# Redesigning a minibinder for a glutamine amidotransferase domain

The surface this binder covers is a largely hydrophobic stretch of helices and neighbouring loops, edged with charged residues. It belongs to a glutamine amidotransferase domain-containing protein from Pseudomonadota.

Target: MGICLGAQLIATTLGGEVYQGHVKEIGWSRLTITSQGLASPLKHLEHVHVLHWHGDTFDLPESSKRLAGSIYYPNQAFAVGLNILALQFHVEVDPKSLERWLIGHATELNQAKIDILKLRQENVLYGQALLDKAKLLLRDWLNQLIPV

Starting binder, 93 residues: DESIIDRMEELADSGNFSGVADLFKVAFRQNAKAIDDELFDQLAEIFRKALNSIDNSEERLRFLEEFTQVLRELAKDQNDDVLDFLLEFFSRI

Co-folded model of the target and the binder:
Amino acid sequence: MGICLGAQLIATTLGGEVYQGHVKEIGWSRLTITSQGLASPLKHLEHVHVLHWHGDTFDLPESSKRLAGSIYYPNQAFAVGLNILALQFHVEVDPKSLERWLIGHATELNQAKIDILKLRQENVLYGQALLDKAKLLLRDWLNQLIPV
Amino acid sequence: DESIIDRMEELADSGNFSGVADLFKVAFRQNAKAIDDELFDQLAEIFRKALNSIDNSEERLRFLEEFTQVLRELAKDQNDDVLDFLLEFFSRI
Repeated sequence: MGICLGAQLIATTLGGEVYQGHVKEIGWSRLTITSQGLASPLKHLEHVHVLHWHGDTFDLPESSKRLAGSIYYPNQAFAVGLNILALQFHVEVDPKSLERWLIGHATELNQAKIDILKLRQENVLYGQALLDKAKLLLRDWLNQLIPV
Repeated sequence: DESIIDRMEELADSGNFSGVADLFKVAFRQNAKAIDDELFDQLAEIFRKALNSIDNSEERLRFLEEFTQVLRELAKDQNDDVLDFLLEFFSRI
């Protein structure tokens, strides 16, 4: 499983291309989950908001299945067989980690004109539900792993 | 656990990526409960460093496959602390 930068790394390892997208996607939103996504561990995220924080996107590896997109980018999640799952969005965001990201990325956030107060408020609203569903997702993914 | 980090770095520097994967298994089993942010950052950095130091795509995929087998073994012992640990780790790589 790869999350955010880890998903981009998996994409390149499997022959996909990572490139700068047309817009920086930063904020809380719901995914557009595909039918294959609903048949996968990603089904647990159907009714929750996830945190987006990326300016790059990727092409899918040839043998992959697309599981989800966002308003801005069709490729937000993919799987290759049962053992490889890649998520461009964040599924674990505690308040202390969010504050470190806000401080460490203050210039990026200002340039993108991101409402930092809204990010904090939405983390309070959406963060626990996402974490609860992410644990169910991880449990299902671990249970489907097969020998290679 | 600080000594296991040092051993992982030594194995990665010497190109023994199977050994790195094996030590991740030990680290996950021994430290699943209540690992602090610094240890998560150290484990994530070692994983990224090891993966990025592999120039050959076939060897890189082999490291990922071996790491997946470590995760498969951990899944047989599905403790909520292990799940919390793994979710945090994946969020940092």

All structures and binding effects here are computed, not observed. Each variant is built on the template, the best design so far, and compared with it. Substitutions are always in the binder, and those made together share one outcome.

## S57I/L61I/L71M/F90A

In terms of predicted binding, S57I/L61I/L71M/F90A is an improvement and becomes the template. In helix 4, Ile57 and Ile61 pack against target Leu14, with Ile61 also reaching Ile84, while Met71 gives up target Trp141. In helix 5, Ala90 loses the phenylalanine's reach to target Leu138 and Trp141 but forms a backbone hydrogen bond with Ile3. Better burial of Leu14 and closer backbone approach may both help.

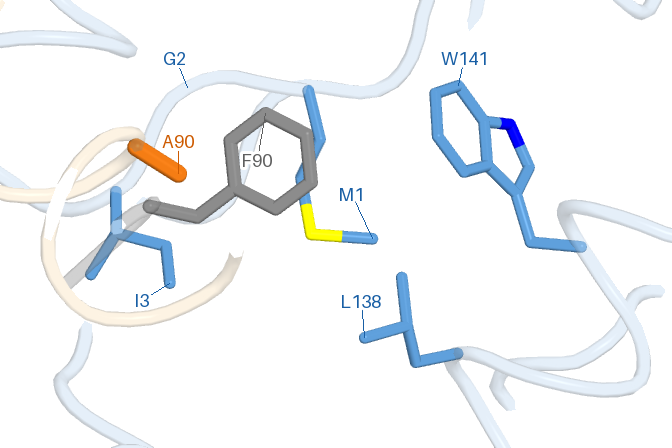
F90A beside target Met1, Ile3, Leu138 and Trp141, with the old side chain gray, the new one orange and target residues blue. Each close-up shows one of several predicted models, with close polar atoms joined by dashes; the description keeps to bonds found in a majority of the models.

## N56T/R72K

Consider N56T/R72K: modelled affinity rises, and both are kept. Loop position 56 has no stable target contact either way. Lys72, in helix 4, still lies against target Leu145 and adds a hydrogen bond to its backbone, a plausible source of the gain.

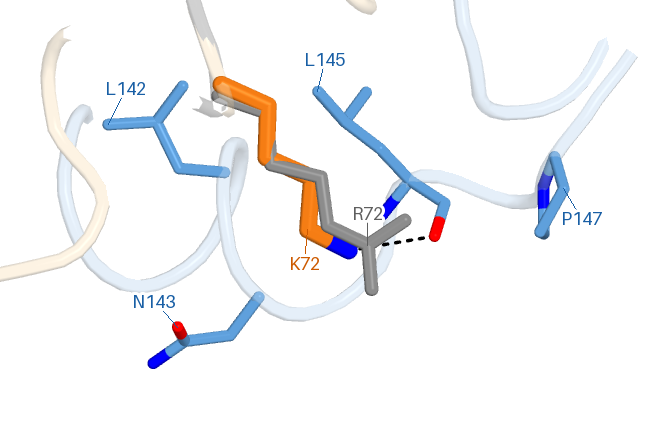
R72K near target Leu142 and Leu145.

## E66Y/I93T

The computed binding verdict on E66Y/I93T is much worse. Position 66 only grazes target Val148 before and after, and terminal residue 93 only brushes the area around target Gly6 and Leu9. These light contacts do not explain the loss.

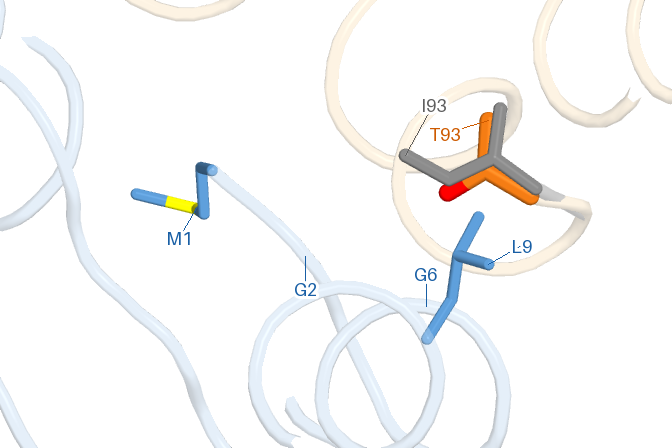
I93T near target Met1, Gly6 and Leu9.

## I57F/L83Y/D84Y/S91I

I57F/L83Y/D84Y/S91I is classed as strongly affinity-reducing in the prediction. Phe57 and Ile91 keep their predecessors' partners. In helix 5, Tyr83 holds target Leu138 but loses Arg139, and Tyr84 trades a salt bridge with target Lys135 for packing on Leu131. Binder Gln78 also detaches from target Arg139 and Asn143, so the rings may be displacing this edge.

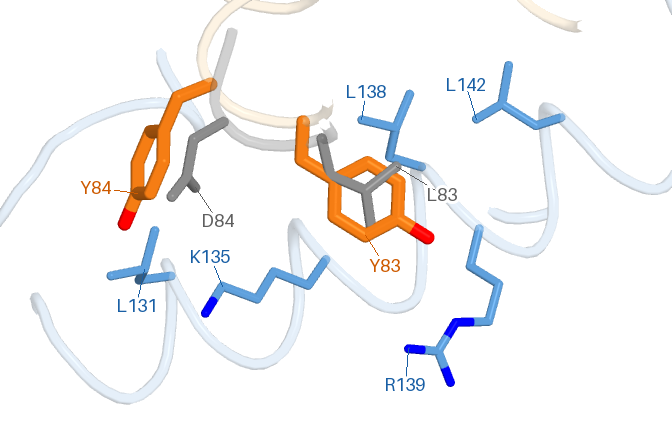
L83Y/D84Y beside target Leu131, Lys135, Leu138 and Arg139.

## E65G/A90V

One would expect E65G/A90V to bind far more weakly. Gly65 has no side chain to replace the glutamate's hydrogen bond to target Asn83, and glycine tends to destabilize helices. Val90 still touches target Met1 and Ile3 but loses the backbone hydrogen bond, perhaps because its branched side chain holds the chains apart.

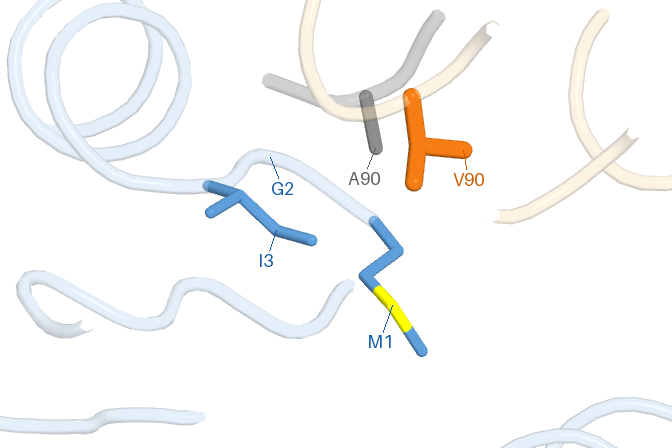
A90V against target Met1, Gly2 and Ile3.

## R60M/L64R/E65W/L87F

On the matter of R60M/L64R/E65W/L87F, predicted binding suffers badly. No reliable bound arrangement emerges, so the new contacts are unknown. Binder Leu64 sits among target Ile10, Leu14 and Ile84, where arginine's charge is likely costly. Met60 cannot make a side-chain hydrogen bond as arginine does, and Trp65 and Phe87 add bulk.

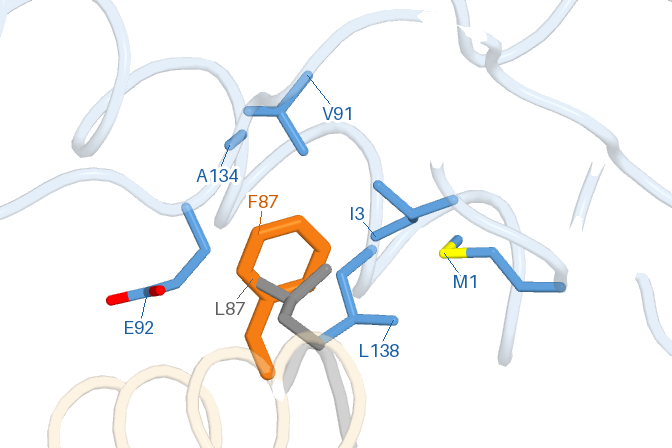
L87F with target Ile3, Glu92, Ala134 and Leu138.

## E65S/E66K/T68A/D84Q

For modelled binding, E65S/E66K/T68A/D84Q is a step forward and becomes the template. Ser65 preserves the hydrogen bond to target Asn83, while Lys66 stays peripheral. Ala68 gives up Asn83 but still fits against target Trp141 and Leu145. Gln84 exchanges the salt bridge for a hydrogen bond to target Glu92's backbone and packing on Leu131.

Nearby, binder Met71 reaches target Trp141, and Lys72 moves its hydrogen bond to Leu142's backbone. Smaller side chains may let helix 4 settle more snugly.

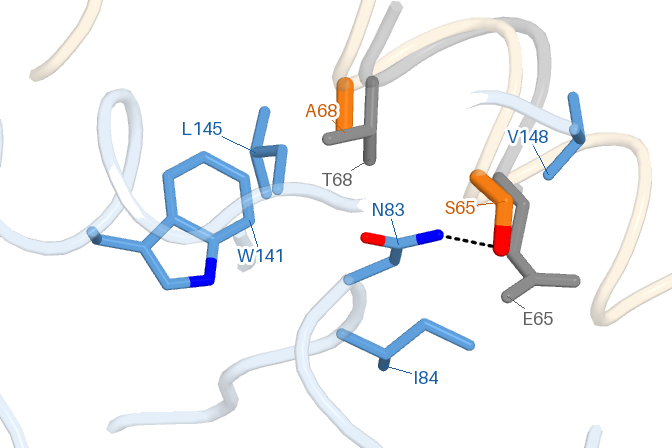
E65S/T68A beside target Asn83, Trp141, Leu145 and Val148.

## L51A/I57V

With L51A/I57V, computed affinity falls steeply. Leu51, in helix 3, covers target Leu9 and Thr13, whereas alanine only grazes Thr13. Val57 still meets target Leu14, making the lost leucine packing the likelier cause.

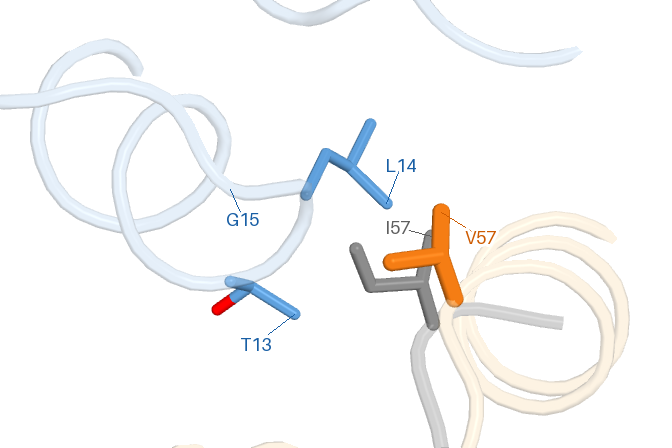
I57V near target Thr13 and Leu14.

## F47W/R60H

The predicted verdict on F47W/R60H is weaker binding. Despite its size, Trp47 in helix 3 largely loses the phenylalanine's contact with target Leu9. His60 still rests on target Thr13 but lacks arginine's hydrogen bond to that backbone, probably for want of reach.

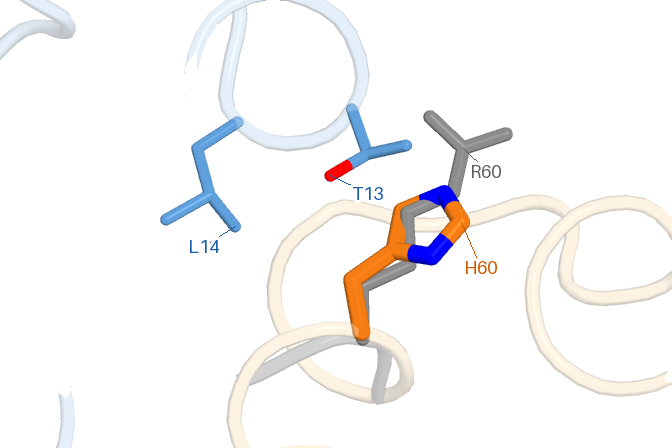
R60H near target Thr13 and Leu14.

## L51P/R62Q

L51P/R62Q ranks as strongly affinity-reducing in the model. Position 62 loses only a glancing contact with target Val148. Pro51 keeps target Thr13 but loses Leu9, as does binder Phe47. Proline lacks a backbone NH and may also distort helix 3.

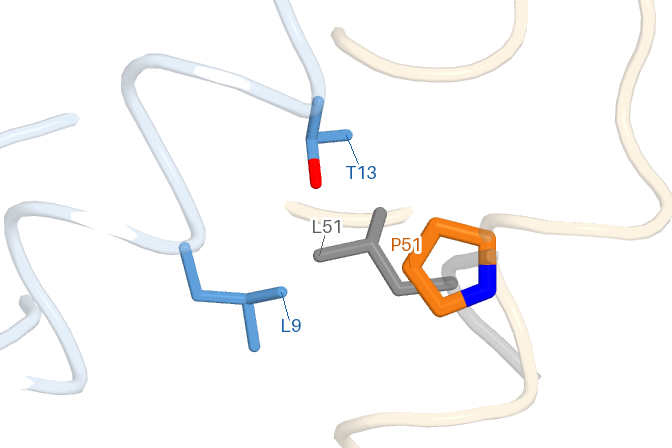
L51P beside target Leu9 and Thr13.

## I61L/Q78V

I61L/Q78V is expected to bind more weakly. Leu61 retains target Leu14 and Ile84 but misses Val80, suggesting that branching matters as well as size. In the loop before helix 5, Val78 loses the glutamine's hydrogen bonds to target Arg139.

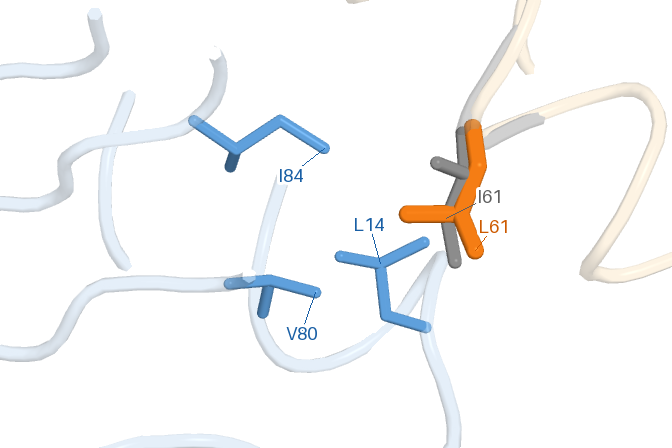
I61L among target Leu14, Val80 and Ile84.

## L51T/I61V/L87Q/A90S

As for L51T/I61V/L87Q/A90S, predicted binding drops sharply. Thr51 loses target Leu9, Val61 loses Leu14 and Val80, and Gln87 keeps Leu138 but loses Glu92 and Ala134. Ser90 adds a hydrogen bond to target Met1's backbone, which apparently cannot offset so much lost nonpolar packing.

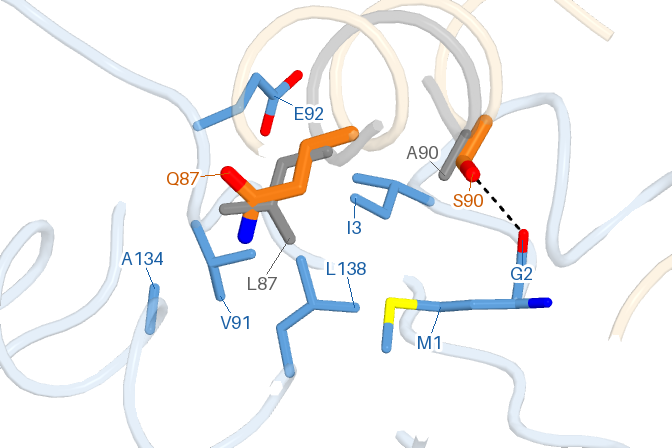
L87Q/A90S near target Met1, Ile3, Ala134 and Leu138.

## K72M/D80M

In computed binding, K72M/D80M is a large step backward. Met72 stays on target Leu145 but loses the hydrogen bond to Leu142's backbone. Met80, in helix 5, swaps a salt bridge with target Arg139 for packing on Lys135. Both sites seem better served by charged groups.

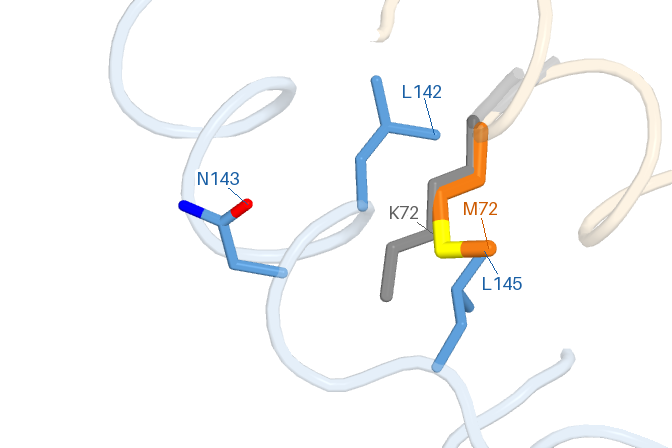
K72M near target Leu142 and Leu145.

## L51E/R60E/A68D/K72E

Take L51E/R60E/A68D/K72E: predicted affinity is greatly lowered, and no dependable complex is modelled. Positions 51 and 68 bring charge to sites that faced nonpolar target residues. At 60 and 72, hydrogen-bond donors become carboxylates, which would likely repel the target's backbone carbonyls.

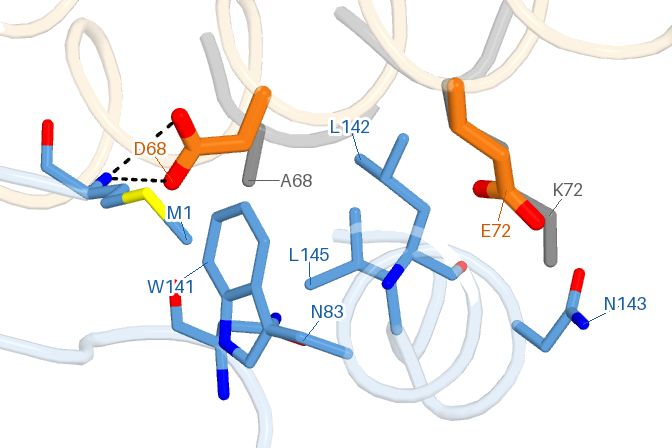
A68D/K72E with target Trp141, Leu142 and Leu145.

## A12I/N52I

The modelled verdict on A12I/N52I is improved binding, and both carry forward. Position 12, in helix 1, stays clear of the interface. In helix 3, Ile52 packs against target Leu9, which asparagine only brushed. Fuller nonpolar cover is a reasonable explanation, though Ile12 could act through the fold.

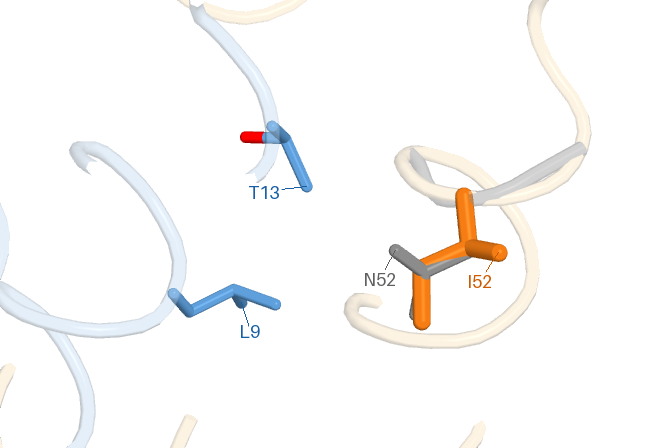
N52I beside target Leu9 and Thr13.

## A68K/Q78R/L83Q/L87V

A68K/Q78R/L83Q/L87V is predicted to be affinity-reducing. Lys68 gains hydrogen bonds to the target backbone at Leu82, Trp141 and Gln144. However, Arg78 leaves target Arg139, perhaps through charge repulsion, Gln83 loses Lys135 and Arg139, and Val87 loses Ile3 and Ala134. These losses seem to outweigh the new bonds.

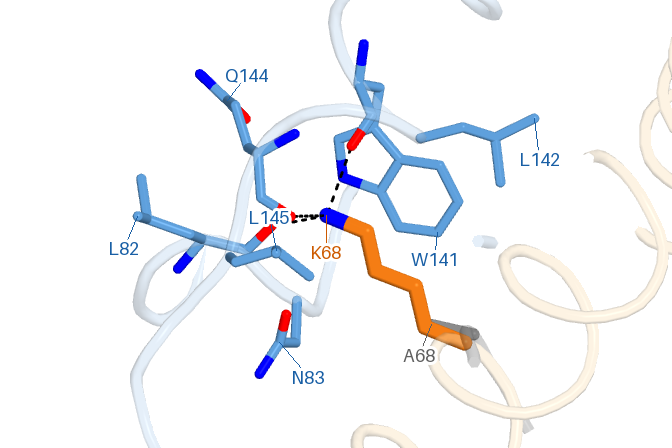
A68K near target Leu82, Trp141 and Gln144.

## R60Y/L64I

One would expect R60Y/L64I to bind much less tightly. Tyr60 rests on target Thr13 without the hydrogen bond. Ile64 loses the leucine's packing on target Ile10, Leu14 and Ile84, and helix 3 loses contacts too. Branching close to the backbone may leave isoleucine short of this patch.

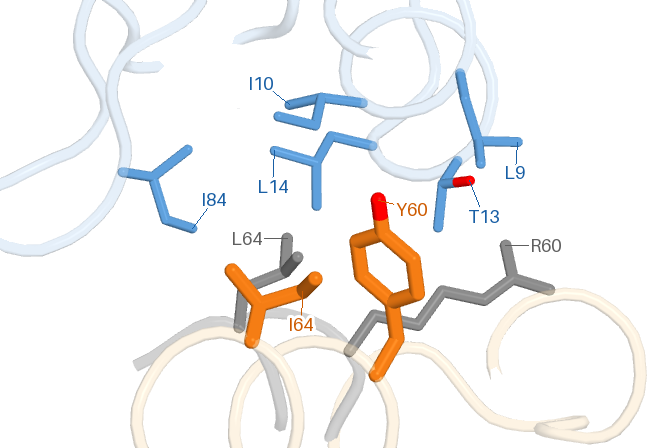
R60Y/L64I beside target Ile10, Thr13, Leu14 and Ile84.

## What this target wants from a binder

The best design combines S57I/L61I/L71M/F90A, N56T/R72K, E65S/E66K/T68A/D84Q and A12I/N52I. It is predicted to bind far better than the start, with a confidently modelled interface.

Final binder: DESIIDRMEELIDSGNFSGVADLFKVAFRQNAKAIDDELFDQLAEIFRKALISIDTIEERIRFLSKFAQVMKELAKDQNDDVLQFLLEFASRI

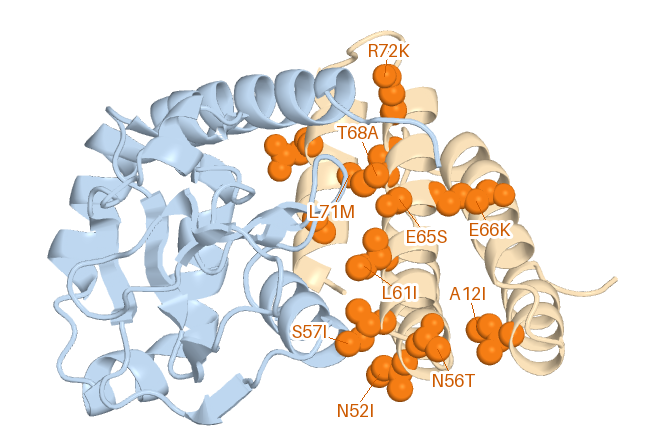
The whole final complex, with the target pale blue, the binder pale orange and side chains that differ from the start as orange spheres.

The predictions favor closely fitted nonpolar side chains. Binder Phe47, Leu51 and Ile52 cover target Leu9, while Ile57, Ile61 and Leu64 surround target Leu14. Binder Leu83 and Leu87 pack on target Leu138, and Met71 meets Trp141. Small residues suit binder position 68, against target Trp141, and position 90, where the backbone pairs with target Ile3.

Around this core, they favor specific polar pairings, binder first: Arg60 with the Thr13 backbone, Ser65 with Asn83, Lys72 with the Leu142 backbone, Gln84 with the Glu92 backbone, and Gln78 and Asp80 with Arg139.

They disfavor shortening or reshaping the core leucines and isoleucines, putting charge on the nonpolar patches, removing the donors at binder positions 60 and 72, and placing proline or glycine in the contact helices. Since every variant changes several residues, these preferences are inferred from combinations.